Nanobody substitutions against ribonuclease T

The target was ribonuclease T from Gammaproteobacteria, an enzyme that trims the 3′ ends of RNAs. The site joined a stretch of strand and loop with several nearby helices, offering both nonpolar and charged side chains.

Target sequence: MKDTDSQTPPDTATTPSIAERFRGFLPVVVDVETAGFNAQTDALLEIACIPILMDEQGKLYQGKALGAHIEPFAGANLEASALKFTGINPNSPMRKAISEDEKTALRRIFKALKAIKKEHGCRQCILVGHNAHFDLGFLNAAIARTNSKNHSPFHAFSVLDTATLAALSFGHTVLARTCVMAGIEFNNDNAHSALYDTQKTAELFCKICNETPMLNKSAQTDDLSKNNED

Starting nanobody, 122 residues: EVQLQASGGGLVQAGGSLRLSCAASGSSDYDLSFAWYRQSPGKERELVAKSSADGGSYADSVKGRFTISNDAAKNTVDLQMNSLKPEDTAVYYCNAVLRGYRGGALVAVRVWGQGTQVTVSS

Predicted starting complex, target first:
Amino acid sequence: MKDTDSQTPPDTATTPSIAERFRGFLPVVVDVETAGFNAQTDALLEIACIPILMDEQGKLYQGKALGAHIEPFAGANLEASALKFTGINPNSPMRKAISEDEKTALRRIFKALKAIKKEHGCRQCILVGHNAHFDLGFLNAAIARTNSKNHSPFHAFSVLDTATLAALSFGHTVLARTCVMAGIEFNNDNAHSALYDTQKTAELFCKICNETPMLNKSAQTDDLSKNNED
Amino acid sequence: EVQLQASGGGLVQAGGSLRLSCAASGSSDYDLSFAWYRQSPGKERELVAKSSADGGSYADSVKGRFTISNDAAKNTVDLQMNSLKPEDTAVYYCNAVLRGYRGGALVAVRVWGQGTQVTVSS
Repeated sequence: MKDTDSQTPPDTATTPSIAERFRGFLPVVVDVETAGFNAQTDALLEIACIPILMDEQGKLYQGKALGAHIEPFAGANLEASALKFTGINPNSPMRKAISEDEKTALRRIFKALKAIKKEHGCRQCILVGHNAHFDLGFLNAAIARTNSKNHSPFHAFSVLDTATLAALSFGHTVLARTCVMAGIEFNNDNAHSALYDTQKTAELFCKICNETPMLNKSAQTDDLSKNNED
Repeated sequence: EVQLQASGGGLVQAGGSLRLSCAASGSSDYDLSFAWYRQSPGKERELVAKSSADGGSYADSVKGRFTISNDAAKNTVDLQMNSLKPEDTAVYYCNAVLRGYRGGALVAVRVWGQGTQVTVSS
């Protein structure tokens, strides 16, 4: 007769979740289009956000994109070279018909992100970007202009930077080059659309994280013990 | 393919109240921003209220009397109209700006509902 085993059900704490992967942070890939390089004076023109989620197998994937075409704030500087580079005409009646002021856009996007982070058990969002300080700078300047600090789900200064991850993984930092090296399709004709670059940054982030084991090995501890023997 | 269906209009005496409702169908792939407009006979269509994450913004002529609210779970937007005046008589239109991803780009399009008549008698 075989012994009857008393088994507890499998521990559901072993089910992977995005909340556990980054210790309560929901990664949100952000890219902006701007009318210059100075976050304090130059207009924020577009923003795109993609929350990063996790499936039942523990693989990261892109959530639903959020974004806005943004009316320049009052008194904003519009560098002609930046407008030419992006192809954005903020004075076009067609663009004005679908644009939002900064406060309206940010509060809408932040409310949606707060719902997503709550749904997935996260405490806060962390900005993911390619050269992320640029996007965070413009986001924080817009938050300050609109008095939206208490509405923002984002950590004020912490980011995850795919340029750093790309340097670690491939030895290169340029988004287009790194995507090609990662086997991610990249069409240069679509570059500089906030949503396209956000989507490609999200693909890169997910691919690197999904294919790179976390460095949490008890074997390193064992090696250190051996090295310390006298 | 997104359709907006407005309801709740009618005839009401001055000082009364009405609640307009607008439901979006076919919208599950989109992020929606709702507004209410109205058009009185012989006048241009005007913005009445715009929904926002902070509640809403309003035309000066309706501030304190009208309240816009939305229910994201139902994809509906309502306009509560209190202390109605004869000058509020108009056809009321709901409106949404739909934002989504198509072909590698952020796209936005404005969609209008059918009008619903509101008549305020003295």

Numbering runs sequentially along each chain, without an antibody numbering scheme. The structures were all modeled, so every effect on binding should be read as a prediction.

At the start, the binder's CDR1 lay by target K64 and R108, and its CDR2 by helical R107 and K111. CDR3 reached from target A97, I98 and E100 across the G67–H69 strand to L195 and Q199.

Step 1. D54G in CDR2 was strongly disfavored by the calculation. The aspartate had rested against target R107 and formed a salt bridge with it. Glycine offered neither charge nor side chain, and the variant could not be placed reliably on the target. This suggested that the ion pair helped anchor CDR2, although added loop flexibility may also have mattered. The starting sequence remained the working design.

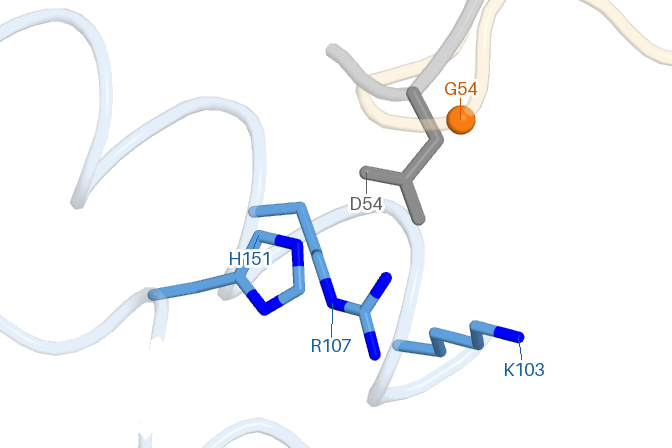
D54G on the working design's pose near target K103, R107 and H151, with the old side chain gray, the new one orange and target residues blue. Only one of the repeated predictions is pictured each time, with dashes for its possible hydrogen bonds; the text follows the consensus of the predictions, so the two can differ.

Step 2. The calculation strongly disfavored D29E, A53I and A108S together. Binder D29 in CDR1 had only grazed target K64, while A53 in CDR2 had fitted against target R107 and K111, and A108 in CDR3 against target I98. No dependable pose emerged. A branched isoleucine may have crowded the helix, or a polar serine may have suited I98 poorly, but the effects could not be separated. None was kept.

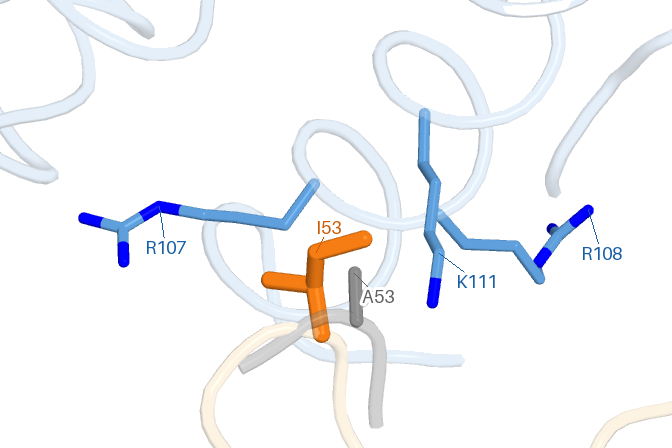
A53I on the working design's pose, beside target R107, R108 and K111.

Step 3. Y30E, G104F and A108V also scored as a strongly disfavored set. Binder Y30 had hydrogen-bonded through its backbone to target K64, G104 in CDR3 had brushed target S193 and Y196, and A108 had touched target I98. The variant's placement was uncertain. Added bulk at two small CDR3 positions was one possible cause and the new CDR1 charge another. All three were dropped.

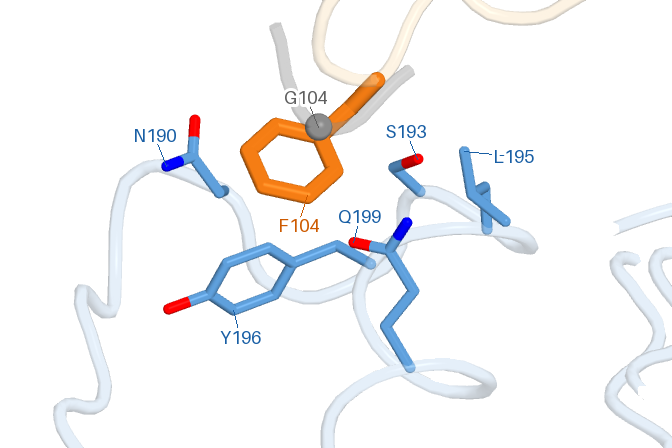
G104F with target N190, S193, L195, Y196 and Q199.

Step 4. Y101F in CDR3 was favored by the calculation. The tyrosine had lain against target L195 and Q199, hydrogen-bonding to the latter. Without the hydroxyl, the ring kept L195 and met target A65 and L66, a more nonpolar setting that plausibly compensated for the lost bond. Binder D31 switched its salt bridge from target R108 to K64, and binder L106 lost touch with L195. This variant became the working design.

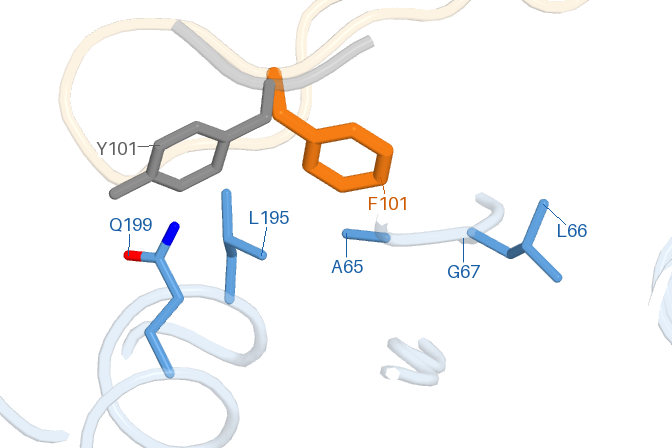
Y101F among target A65, L66, G67, L195 and Q199.

Step 5. Combining A53R, F101Y and L106F produced a variant that the calculation strongly disfavored, and the working design stood. No trustworthy complex was found to replace the contacts of binder F101 with target A65, L66 and L195, or of binder L106 with the G67–H69 strand. Arginine at binder position 53 would have brought a long, positive side chain up to target R107 and K111. Crowding and repulsion were plausible there, though this step did not isolate them.

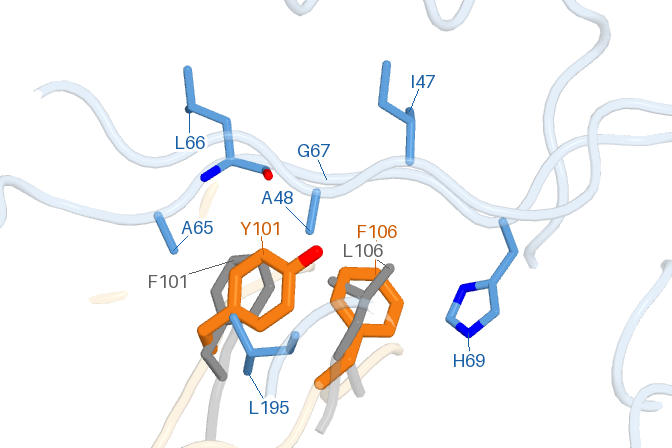
F101Y and L106F on the working design's pose, with target I47, A48, A65, L66, G67, H69 and L195.

Step 6. A108I was disfavored and was not carried forward. Isoleucine touched target I98 just as alanine had, but contacts changed elsewhere. Binder A53 left target R107 and K111, and binder D31 lost its salt bridge to target K64. In exchange, binder K50 paired with target E71 and the backbone of target S99, and the backbone of binder D29 bonded to K64. The larger side chain seemed to have shifted the nanobody into a less favorable position.

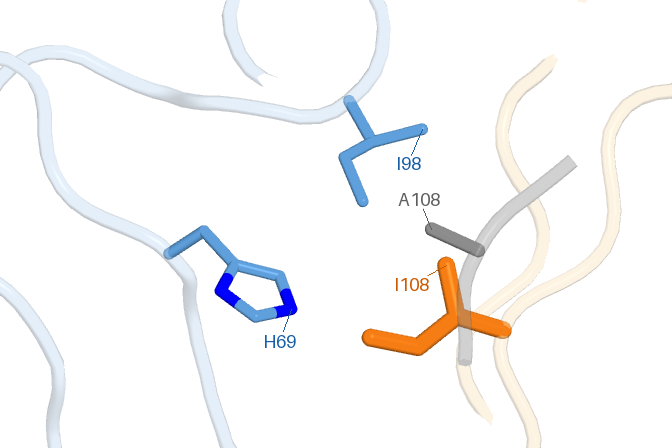
A108I next to target H69 and I98.

Step 7. R99Y in CDR3 came out strongly disfavored. The arginine had hydrogen-bonded to the backbone of target I98 and lain against target E100 in a salt bridge. Tyrosine could not supply that charge, and the modeling settled on no reliable pose. Those interactions apparently outweighed any repulsion between the arginine and nearby target R108. Binder R99 stayed.

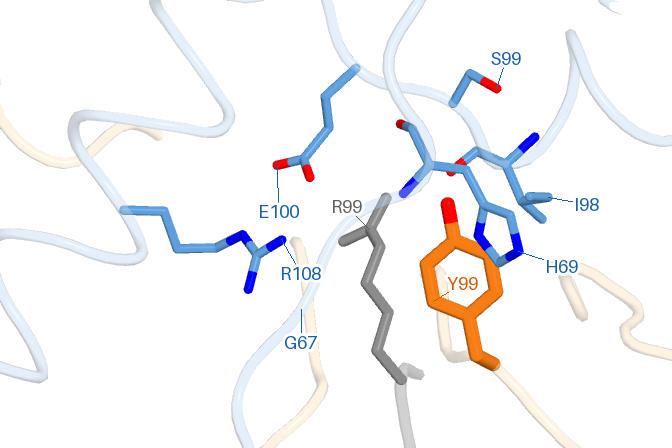
R99Y on the working design's pose, near target G67, H69, I98, S99, E100 and R108.

Step 8. The calculation favored S52T in CDR2. Serine had made only glancing contact with target T104, and threonine had no consistent target partner, so the contacts did not explain the gain. The branched side chain may have steadied the loop bearing binder A53 and D54. T52 joined F101 in the working design.

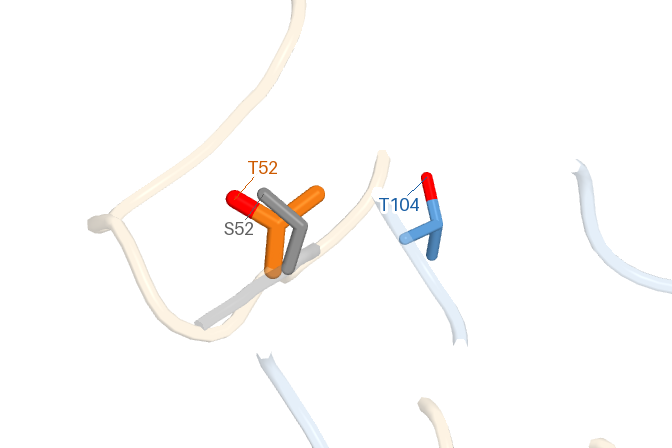
S52T near target T104.

Step 9. With A108G, the calculation disfavored the variant. Removing the methyl group left only faint contact with target H69 and I98, and binder R99 no longer rested on target R108. Taken with step 6, this suggested that alanine was about the right size, large enough to meet I98 without displacing the binder. It was retained.

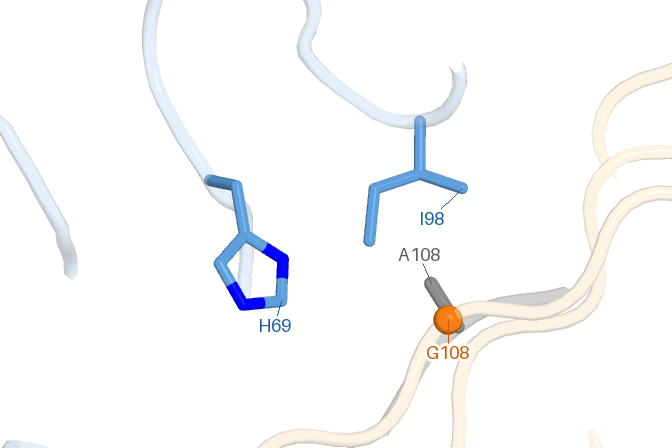
A108G next to target H69 and I98.

Step 10. D29Y, R99S and A105L were strongly disfavored as a group and were discarded. In the working design, the backbone of binder D29 had bonded to target K64, and binder A105 in CDR3 had just reached target L195. The variant lacked a credible pose. Serine was uncharged and probably too short to replace binder R99 at target I98 and E100. That reading agreed with step 7, but the other two substitutions could also have contributed.

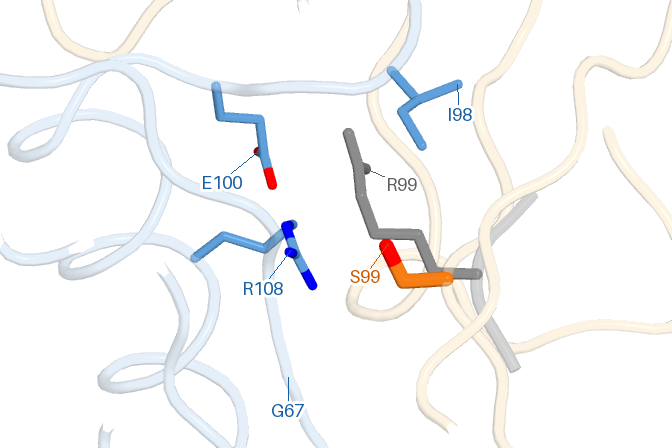
R99S with target G67, I98, E100 and R108.

Step 11. F101L was neither favored nor disfavored by the calculation. Leucine kept target A65 and L195 and exchanged L66 for I50 and Q199. The backbones of binder Y30 and G104 gained hydrogen bonds to target K64 and Q199, respectively, while binder D54 lost one to target H151. A sizable nonpolar side chain appeared sufficient here, even without a ring. The working design kept F101.

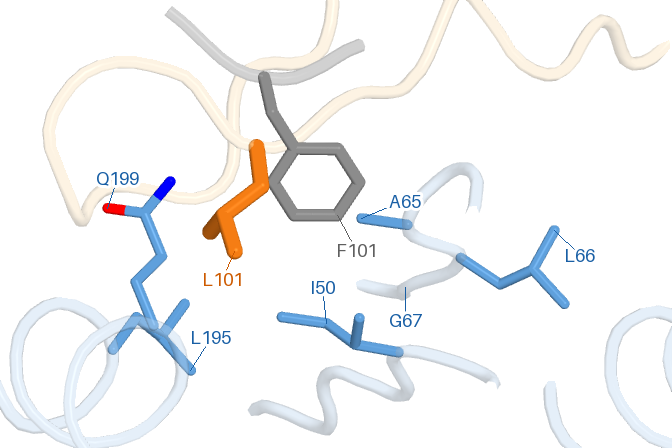
F101L among target I50, A65, L66, G67, L195 and Q199.

Step 12. The calculation strongly disfavored the CDR3 combination R99L, F101V and G104N, and none was adopted. Leucine removed the charge facing target E100, and valine shortened the side chain facing target A65, L66 and L195. Asparagine replaced a glycine whose backbone had bonded to target S193 and Y196. No pose could be assigned with confidence. Loss of the arginine was again a likely cause, though not an isolated one.

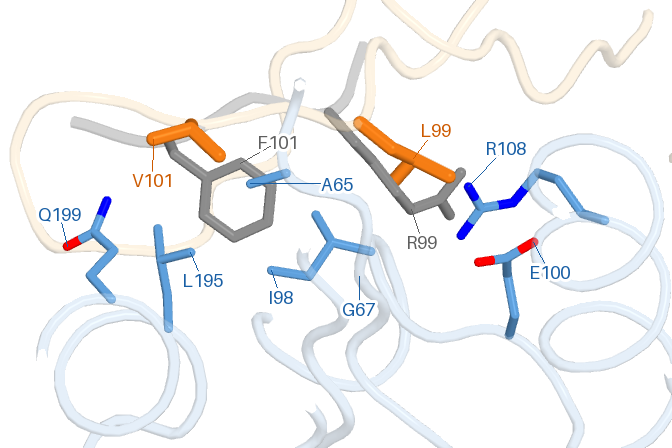
R99L and F101V with target A65, G67, I98, E100, R108, L195 and Q199.

Step 13. F101Y, G104N and L106F together were favored by the calculation. The restored tyrosine gave up packing against target L66 and L195 for A65 and Q199, and hydrogen-bonded to T198 and the L195 backbone. Binder N104 leaned on target Y196 in place of glycine's backbone bonds. Binder F106 kept target G67 and H69, traded A68 for L66 and L195, and made a backbone-to-backbone bond with A194. Elsewhere, binder D31 met target L66, the backbones of binder Y30 and A53 bonded to target K64 and K111, respectively, and binder D54 lost its bond to target H151.

The phenylalanine seemed to cover the nonpolar patch while the tyrosine found polar partners, but no single substitution could be credited. The same two aromatics had appeared in step 5, which cast suspicion on A53R there, although that variant also lacked T52 and N104. All three substitutions entered the working design.

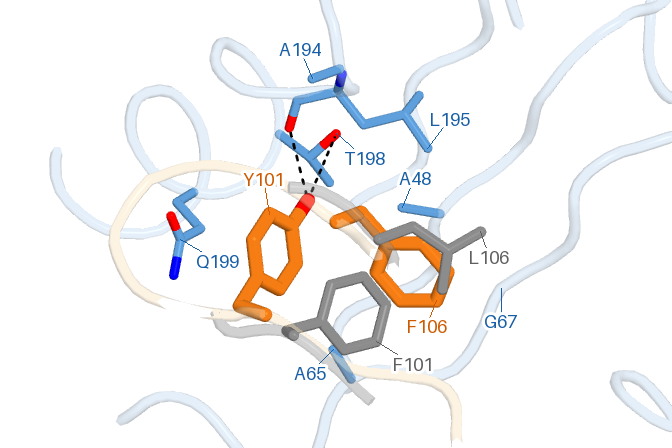
L106F and F101Y with target A48, A65, G67, A194, L195, T198 and Q199.

Step 14. A53L was strongly disfavored by the calculation and was not kept. Alanine had nestled against target R107 and K111, with its backbone bonded to K111. With leucine, no convincing pose remained. This single substitution suggested that there was little room against the helix, consistent with the isoleucine and arginine variants of steps 2 and 5.

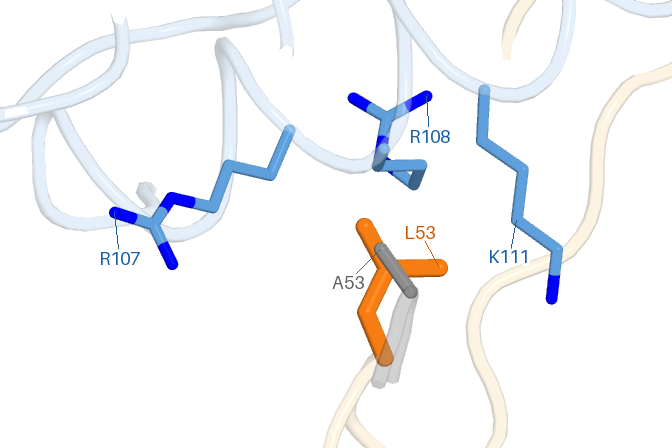
A53L beside target R107, R108 and K111.

The best design overall came from step 13. It differed from the start by S52T, G104N and L106F, with position 101 back at tyrosine. The calculation strongly favored it over the starting nanobody and predicted its interface with confidence.

Final sequence: EVQLQASGGGLVQAGGSLRLSCAASGSSDYDLSFAWYRQSPGKERELVAKSTADGGSYADSVKGRFTISNDAAKNTVDLQMNSLKPEDTAVYYCNAVLRGYRGNAFVAVRVWGQGTQVTVSS

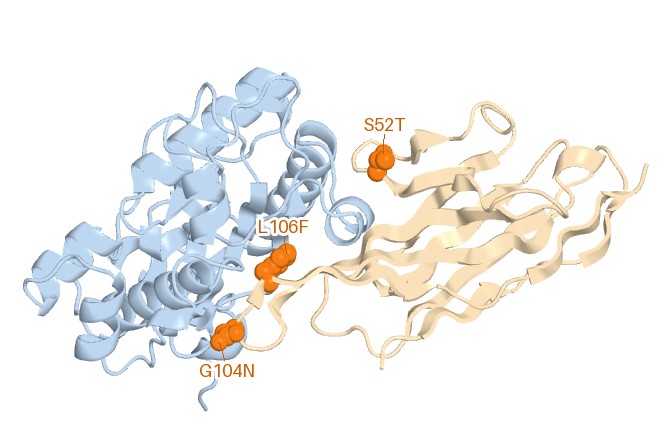
The final complex, with the target pale blue, the binder pale orange and side chains that differ from the start shown as orange spheres.

For this target, the predictions favored two charged anchors on the binder: an acid at 54 facing target R107, and arginine at 99 reaching target E100 and the I98 backbone. They favored alanine at binder 53, against target R107 and K111, and at binder 108, against target I98. Supporting contacts came from binder Y30 and D31 at target K64, L66 and R108, and from binder V97 and R110 at target I98 and A97.

Around the target strand and L195, the predictions favored a substantial, largely nonpolar side chain at binder 101. Phenylalanine and leucine did comparably and phenylalanine initially beat tyrosine, yet the best combination placed Y101 with N104 and F106. Threonine was preferred to serine at binder 52 despite having no lasting target contact. The changes to avoid, by these predictions, were removing either anchoring charge, enlarging position 53, and either enlarging or removing the side chain at 108.